# Fitting a nanobody to a greasy patch with charged edges

How do you cover exposed aromatic and aliphatic side chains without stranding the charges beside them? That is the problem posed by this site on a two-component system response regulator from a Thermoplasmatota archaeon, where a helix and a neighbouring loop mix both kinds of chemistry.

The target sequence is: MKKIIAVDDELDLLFTIKKVIEYSNDDYKVTTIDSGKKLFQQLKKETPDLILLDIMMPVENGWEIHKKIKSTPEWSRIPIIFISSVVDDTSKRTAREMGDDYLEKPFTFDDLNTKIKNVLNKIK

The starting nanobody is: QVQLAESGGGLVQPGGSLRLSCSASGGNFNTVFTGWYRQAPGKQRELVASIVDGRRVKTNYADSVKGRFTISRDNVEKRVYLEMNNLKPEDTAVYYCNAAYLSTLYWGQGTQVTVSS

Every structure and binding effect here, however believable, is computed rather than measured. Residues are numbered sequentially along each chain, not by an antibody scheme. In each trial, a script makes replacements in the current lead, the best design so far.

## 1. What does Val52Ala/Leu105Asn do?

The binder's Val52, in the CDR2 loop, rests against target Lys19 and Tyr23, while Leu105 in CDR3 covers target Asp12, Leu13 and Thr16. The variant ranks worse than the start. It has no reliable pose, but both replacements remove hydrocarbon that probably helps cover the helix.

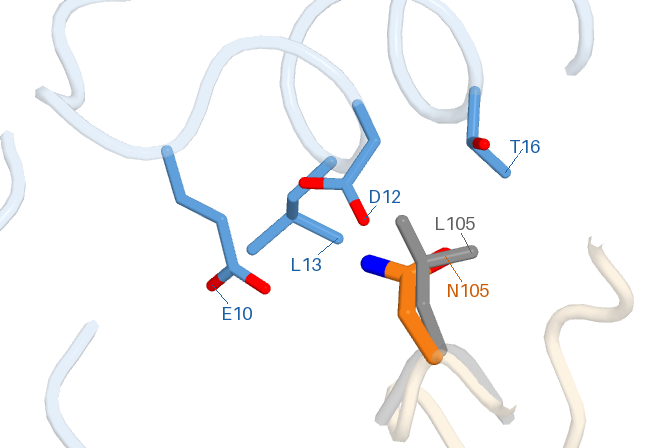
Leu105Asn near target Glu10, Asp12, Leu13 and Thr16, with the old side chain gray, the new one orange and target residues blue. In every panel, a dashed line is a polar contact in that particular model; a bond that most other predictions lack is treated as absent in the text.

## 2. How does Gly54Pro/Leu105Gln fare?

Gly54 in CDR2 has no steady target partner, whereas Leu105 lies against the helix. The pair is predicted to be damaging, and the binder's placement becomes uncertain. Proline may restrict the loop, and glutamine's amide may be a poor neighbour for target Leu13.

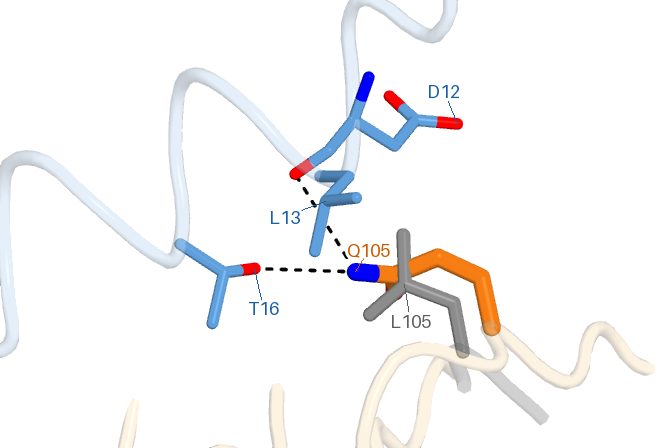
Leu105Gln beside target Asp12, Leu13 and Thr16.

## 3. What comes of Arg56Ser/Leu105Val?

Arg56 in CDR2 forms a salt bridge with target Asp26, and Leu105 spans target Asp12, Leu13 and Thr16. This design ranks worse, so the start remains the current lead. No dependable pose emerges, but serine cannot supply the charge, and valine may lack leucine's reach.

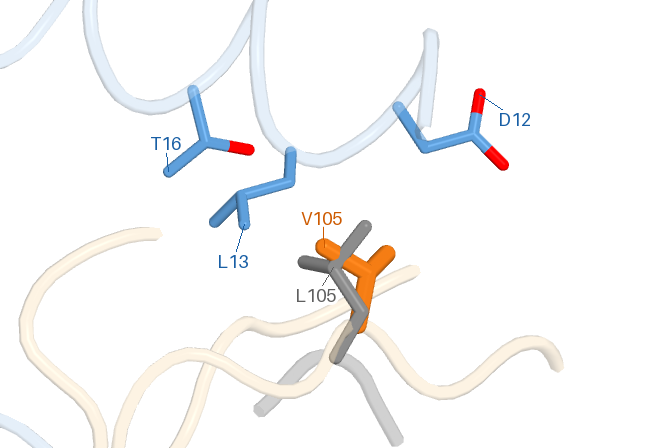
Leu105Val with target Asp12, Leu13 and Thr16.

## 4. What happens with Thr31Ser/Asp53Gly/Lys58Arg/Leu102Gly?

Thr31 in CDR1 and Asp53 in CDR2 make no lasting contact. Lys58 in CDR2 leans on target Tyr23, and Leu102 in CDR3 grazes target Pro106, Phe107 and Thr108. The combination is predicted to be advantageous and becomes the current lead.

Arg58 keeps the Tyr23 contact, adding a salt bridge to target Asp26 and a hydrogen bond to the backbone of target Glu22. Gly53 brushes Tyr23, Gly102 skims target Phe107 through Phe109, and Ser31 stays unengaged. Binder Val52 and Leu105 lose their packing on target Lys19 and Thr16, respectively. Arginine's extra hydrogen bonding or the removal of an acid near an acidic edge could help, but no single replacement can take the credit.

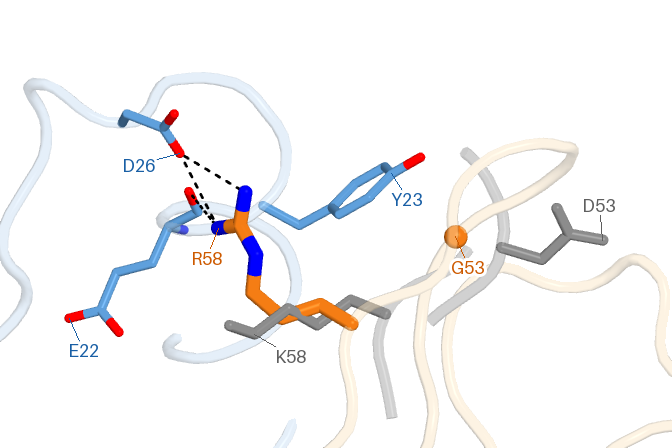
Lys58Arg and Asp53Gly near target Glu22, Tyr23 and Asp26.

## 5. Where does Gly54Ala/Leu105Pro land?

In the current lead, Gly54 makes a backbone hydrogen bond to target Tyr23, and Leu105 touches target Asp12 and Leu13. The variant ranks far worse and cannot be placed with confidence. Proline may distort CDR3, while alanine may disfavour a turn that glycine allows.

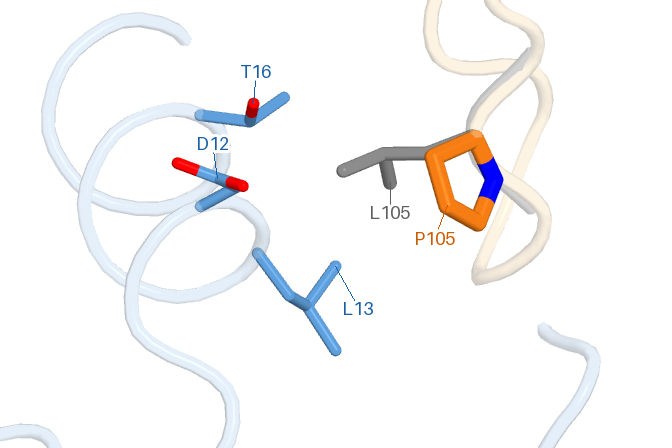
Leu105Pro laid onto the earlier design's pose, with target Asp12, Leu13 and Thr16.

## 6. What is the effect of Gly53Glu/Arg55Asn?

Within CDR2, Gly53 lightly touches target Tyr23, and Arg55 has no regular partner. Replacing both is predicted to be damaging. Neither new residue holds a contact, and binder Arg58 loses its bond to target Glu22, although Val52 regains target Lys19. A more negative loop may be unwelcome near the target's Glu22 and Asp26.

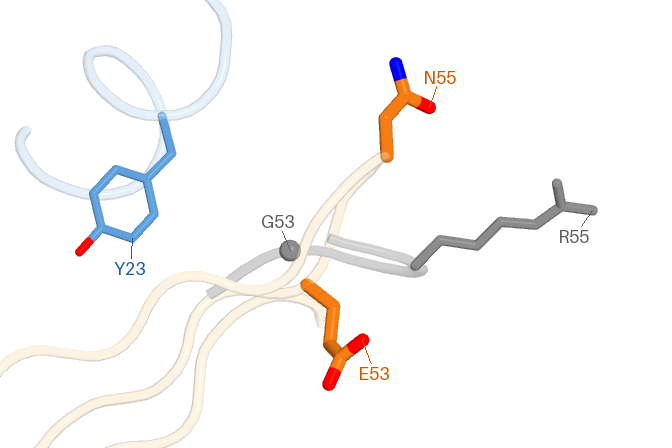
Gly53Glu and Arg55Asn with target Tyr23.

## 7. How does Val32Arg/Arg58Pro compare?

Val32 in CDR1 nestles against target Val20 and Phe109, while Arg58 engages target Glu22, Tyr23 and Asp26. The result ranks far worse, with no trustworthy pose. Plausibly, a long charged side chain fits the hydrophobic patch badly, and proline cannot replace arginine's polar bonds.

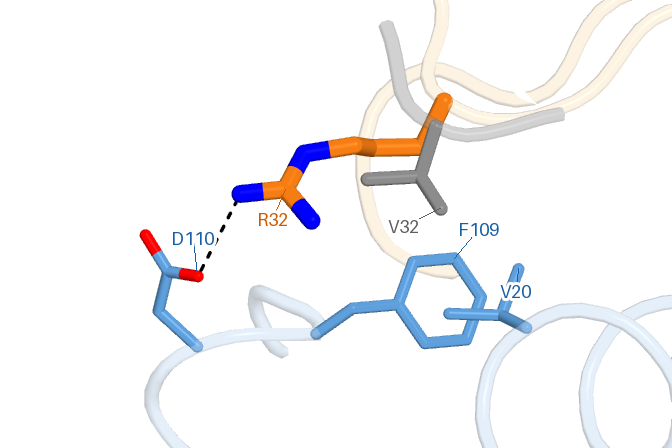
Val32Arg near target Val20, Phe109 and Asp110.

## 8. What follows from Thr34Met/Arg55Gly?

Neither Thr34 in CDR1 nor Arg55 in CDR2 steadily touches the target. The design ranks better and is carried forward as the current lead. The new residues also stay off the target, but binder Tyr37, Val52 and Leu105 gain packing on target Asp12, Lys19 and Thr16, respectively, while Val52 leaves target Val20. The effect may be indirect, through the way the loops settle.

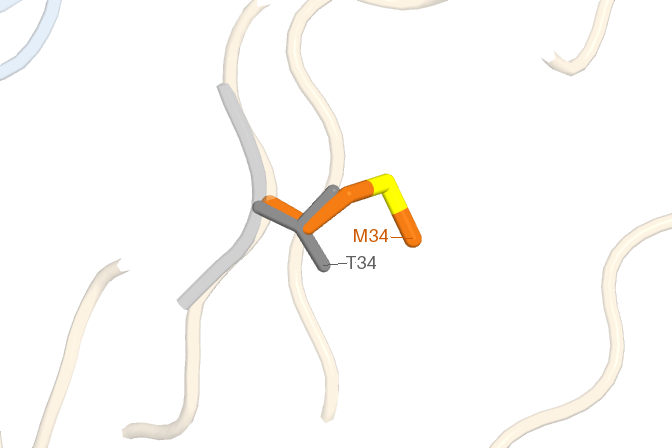
Thr34Met, with no target residue close enough to draw.

## 9. What does Ser50Arg/Gly53Ala change?

These small CDR2 residues sit at the limit of contact, Ser50 with target Phe15 and Gly53 with target Tyr23. Enlarging them is predicted to be severely damaging. Without a credible pose the cause is uncertain, though arginine could crowd Phe15 or repel target Lys19.

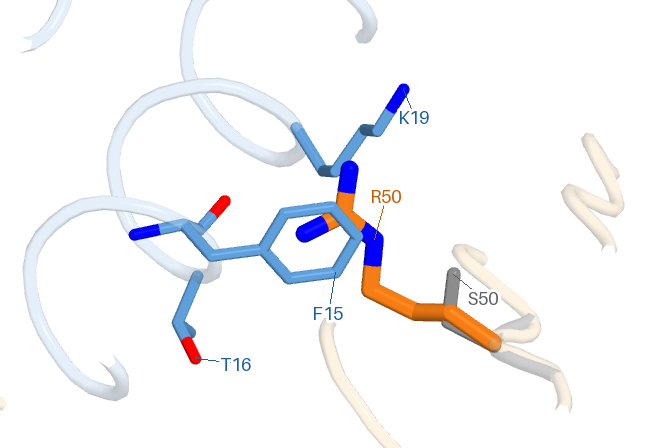
Ser50Arg laid onto the earlier design's pose, with target Phe15, Thr16 and Lys19.

## 10. What if Arg58Lys/Gly102Leu restores two starting residues?

Arg58 contacts target Glu22, Tyr23 and Asp26, and Gly102 skims target Phe107 through Phe109. The reversal is predicted to be tolerated, ranking about level, and the current lead stays. Lys58 keeps Tyr23 and the Asp26 salt bridge but lacks the Glu22 bond, while Leu102 rests on target Thr108. Either positive residue seems serviceable at position 58, unless the two replacements offset each other.

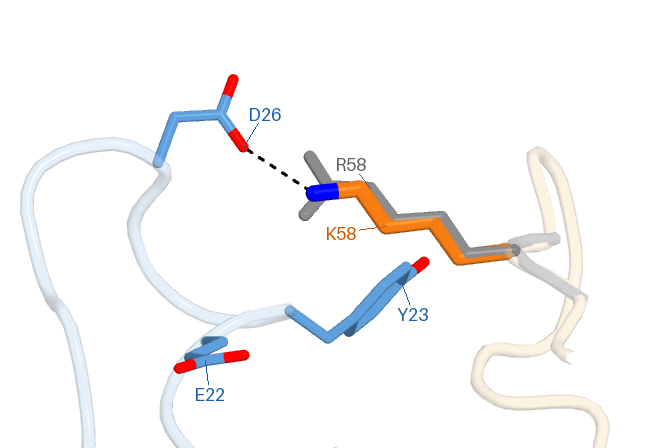
Arg58Lys beside target Glu22, Tyr23 and Asp26.

## 11. How does Asn28Thr/Gly54Phe turn out?

Asn28 in CDR1 has no consistent contact, and Gly54 now only grazes target Tyr23. This pair ranks better and becomes the current lead. Thr28 remains unengaged and Phe54 likewise just brushes Tyr23, so the contacts do not explain the gain.

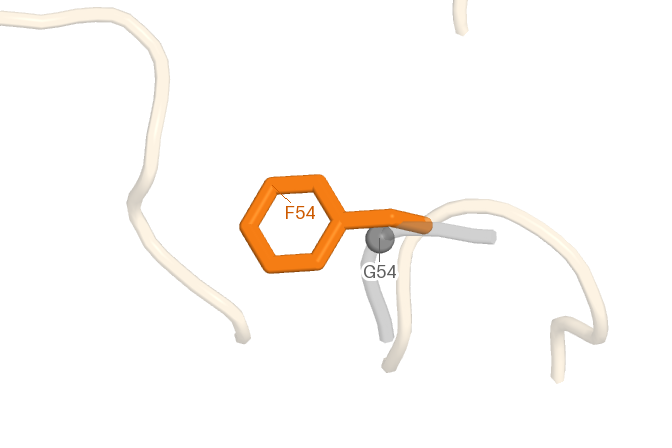
Gly54Phe, with no target residue near enough to be shown.

## 12. What happens with Val32Ile/Phe33Asn?

In CDR1, Val32 meets target Val20, Tyr23 and Phe109, and Phe33 lies across target Phe15, Thr16 and Lys19. The variant ranks far worse and yields no convincing pose. A small amide probably cannot cover the helix as an aromatic ring does, although isoleucine's added bulk could also contribute.

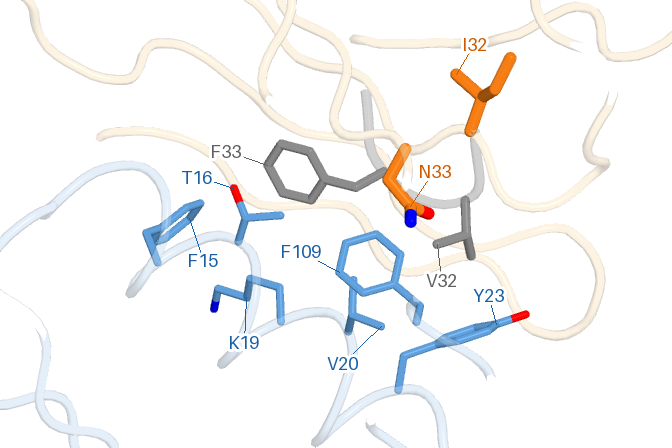
Phe33Asn and Val32Ile laid onto the earlier design's pose, with target Phe15, Thr16, Lys19, Val20, Tyr23 and Phe109.

## 13. What does Gly102Ser/Ser103Gln do to CDR3?

Gly102 lightly touches target Leu13 and Phe107 through Phe109. Ser103 sits against target Phe107, hydrogen bonding to its backbone through both main chain and side chain. The replacements are predicted to be strongly damaging.

Gln103 packs against target Pro106 and Phe107 and keeps the main-chain bond, but the side-chain bond disappears. Ser102 only brushes those same residues. Glutamine is probably too long to stand in for serine's hydroxyl, though losing glycine may matter too.

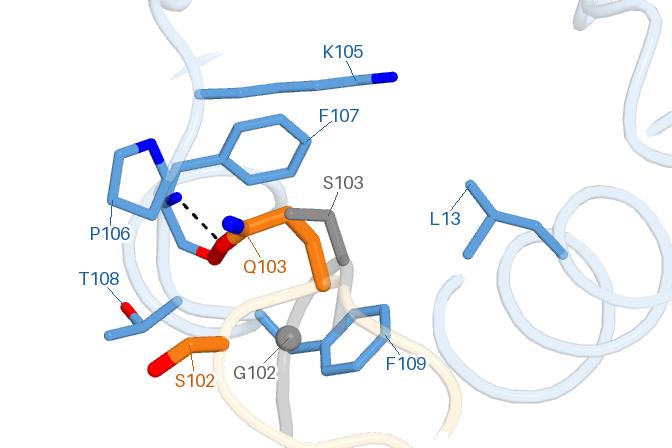
Ser103Gln and Gly102Ser near target Leu13 and Lys105 through Phe109.

## 14. How does Val52Tyr/Leu105Lys fare?

Val52 contacts target Lys19 and Tyr23, and Leu105 contacts target Asp12 and Leu13. The design ranks far worse, with its placement unresolved. Tyrosine may overfill valine's space, and lysine, despite the nearby acid, may be costly to bury beside Leu13.

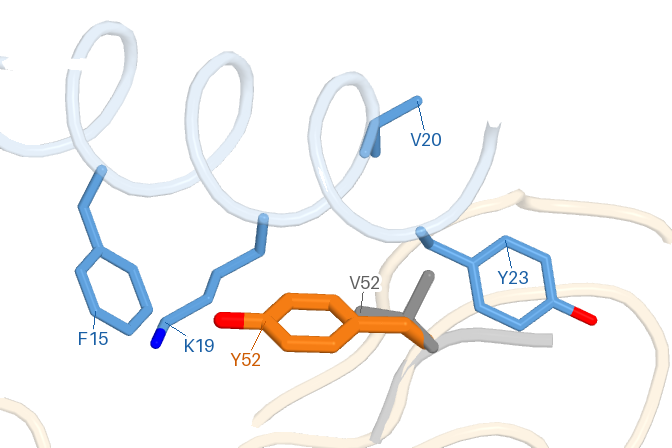
Val52Tyr laid onto the earlier design's pose, with target Phe15, Lys19, Val20 and Tyr23.

## 15. Where does Val32Ile/Phe54Ile land?

Val32 sits among target Val20, Tyr23 and Phe109, while Phe54 hardly reaches Tyr23. The ranking is essentially unchanged, and the current lead is kept. Ile32 retains Tyr23 and Phe109 but not Val20, and Ile54 grazes Tyr23. Isoleucine thus appears acceptable at position 32, pointing to Phe33Asn as the likelier problem in trial 12.

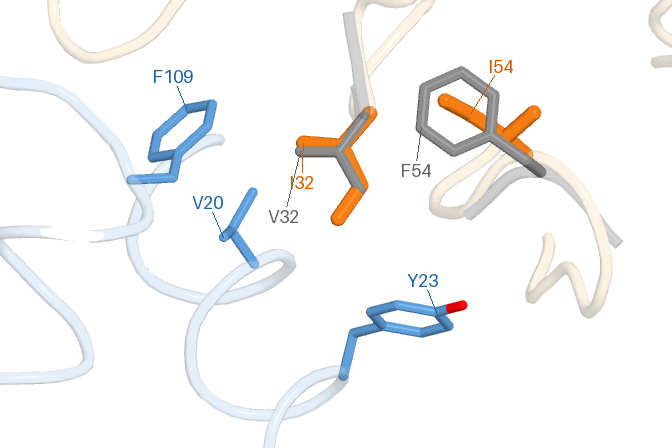
Val32Ile and Phe54Ile with target Val20, Tyr23 and Phe109.

## 16. What comes of Arg58Tyr/Ala100Val?

Arg58 spans target Glu22, Tyr23 and Asp26, and Ala100 in CDR3 abuts target Phe109. Heavy damage is predicted, and no firm pose is found. Tyrosine cannot form the salt bridge, and valine may be too wide where a methyl group fits. Either could be responsible.

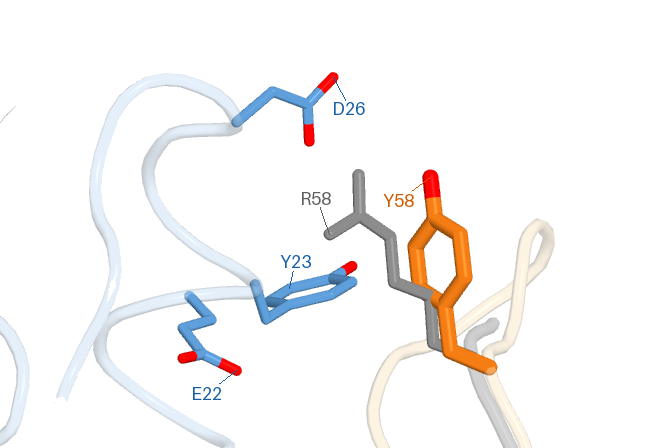
Arg58Tyr near target Glu22, Tyr23 and Asp26.

## 17. What is the effect of Ser50Asn/Leu105Ile?

Ser50 now rests against target Phe15, and Leu105 against target Asp12 and Leu13. The variant ranks far worse. Both new residues keep those partners, while the binder's framework Tyr37 loses contact with Asp12. Altered side-chain shapes may shift the fit, but the contacts hardly explain so large a drop.

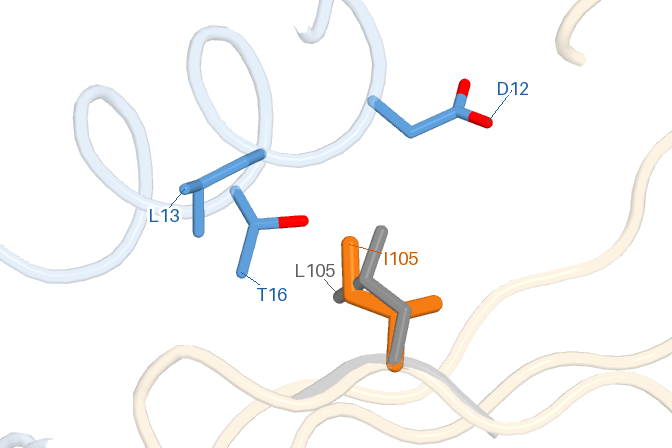
Leu105Ile beside target Asp12, Leu13 and Thr16.

## What this target wants from a binder

The best design comes from trial 11 and carries Asn28Thr/Thr31Ser/Thr34Met/Asp53Gly/Gly54Phe/Arg55Gly/Lys58Arg/Leu102Gly. It ranks far better than the start, and its interface is predicted with moderate confidence.

Its sequence is: QVQLAESGGGLVQPGGSLRLSCSASGGTFNSVFMGWYRQAPGKQRELVASIVGFGRVRTNYADSVKGRFTISRDNVEKRVYLEMNNLKPEDTAVYYCNAAYGSTLYWGQGTQVTVSS

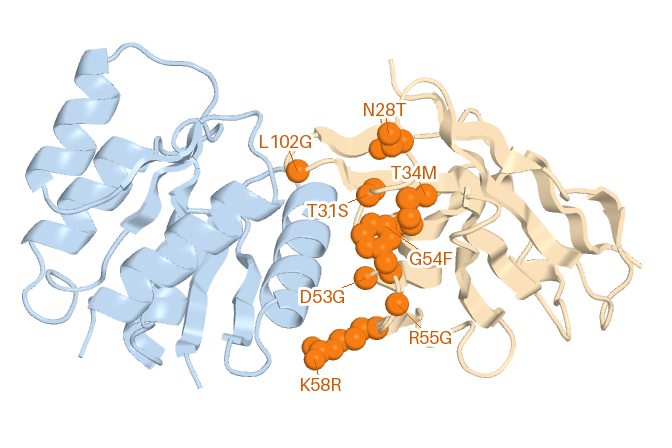
The final complex, with the target pale blue, the binder pale orange and side chains that differ from the start as orange spheres.

The predictions favor a closely fitted hydrophobic centre. That means aromatic Phe33 across target Phe15, Thr16 and Lys19, valine or isoleucine at binder position 32 against target Phe109, compact Val52 against target Tyr23, and Leu105 over target Asp12 and Leu13. Small binder residues, Ser50 and Ala100, meet the target's Phe15 and Phe109 rings.

Around that centre, they favor matched polar groups: arginine or lysine at binder position 58 for target Asp26, framework Arg45 for target Asp12, and the short Ser103 for the backbone of target Phe107. Framework Tyr37, Leu47, Asn60 and Trp107 add packing, although no framework contact is varied.

Because replacements always come in groups, lessons about single positions remain inferences. The predictions argue against charged or polar residues in the hydrophobic centre, extra bulk at binder positions 50, 52, 100 and 103, a more acidic CDR2, and prolines in the contact loops. They also favor leaving Leu105 alone, since every design that replaces it ranks worse.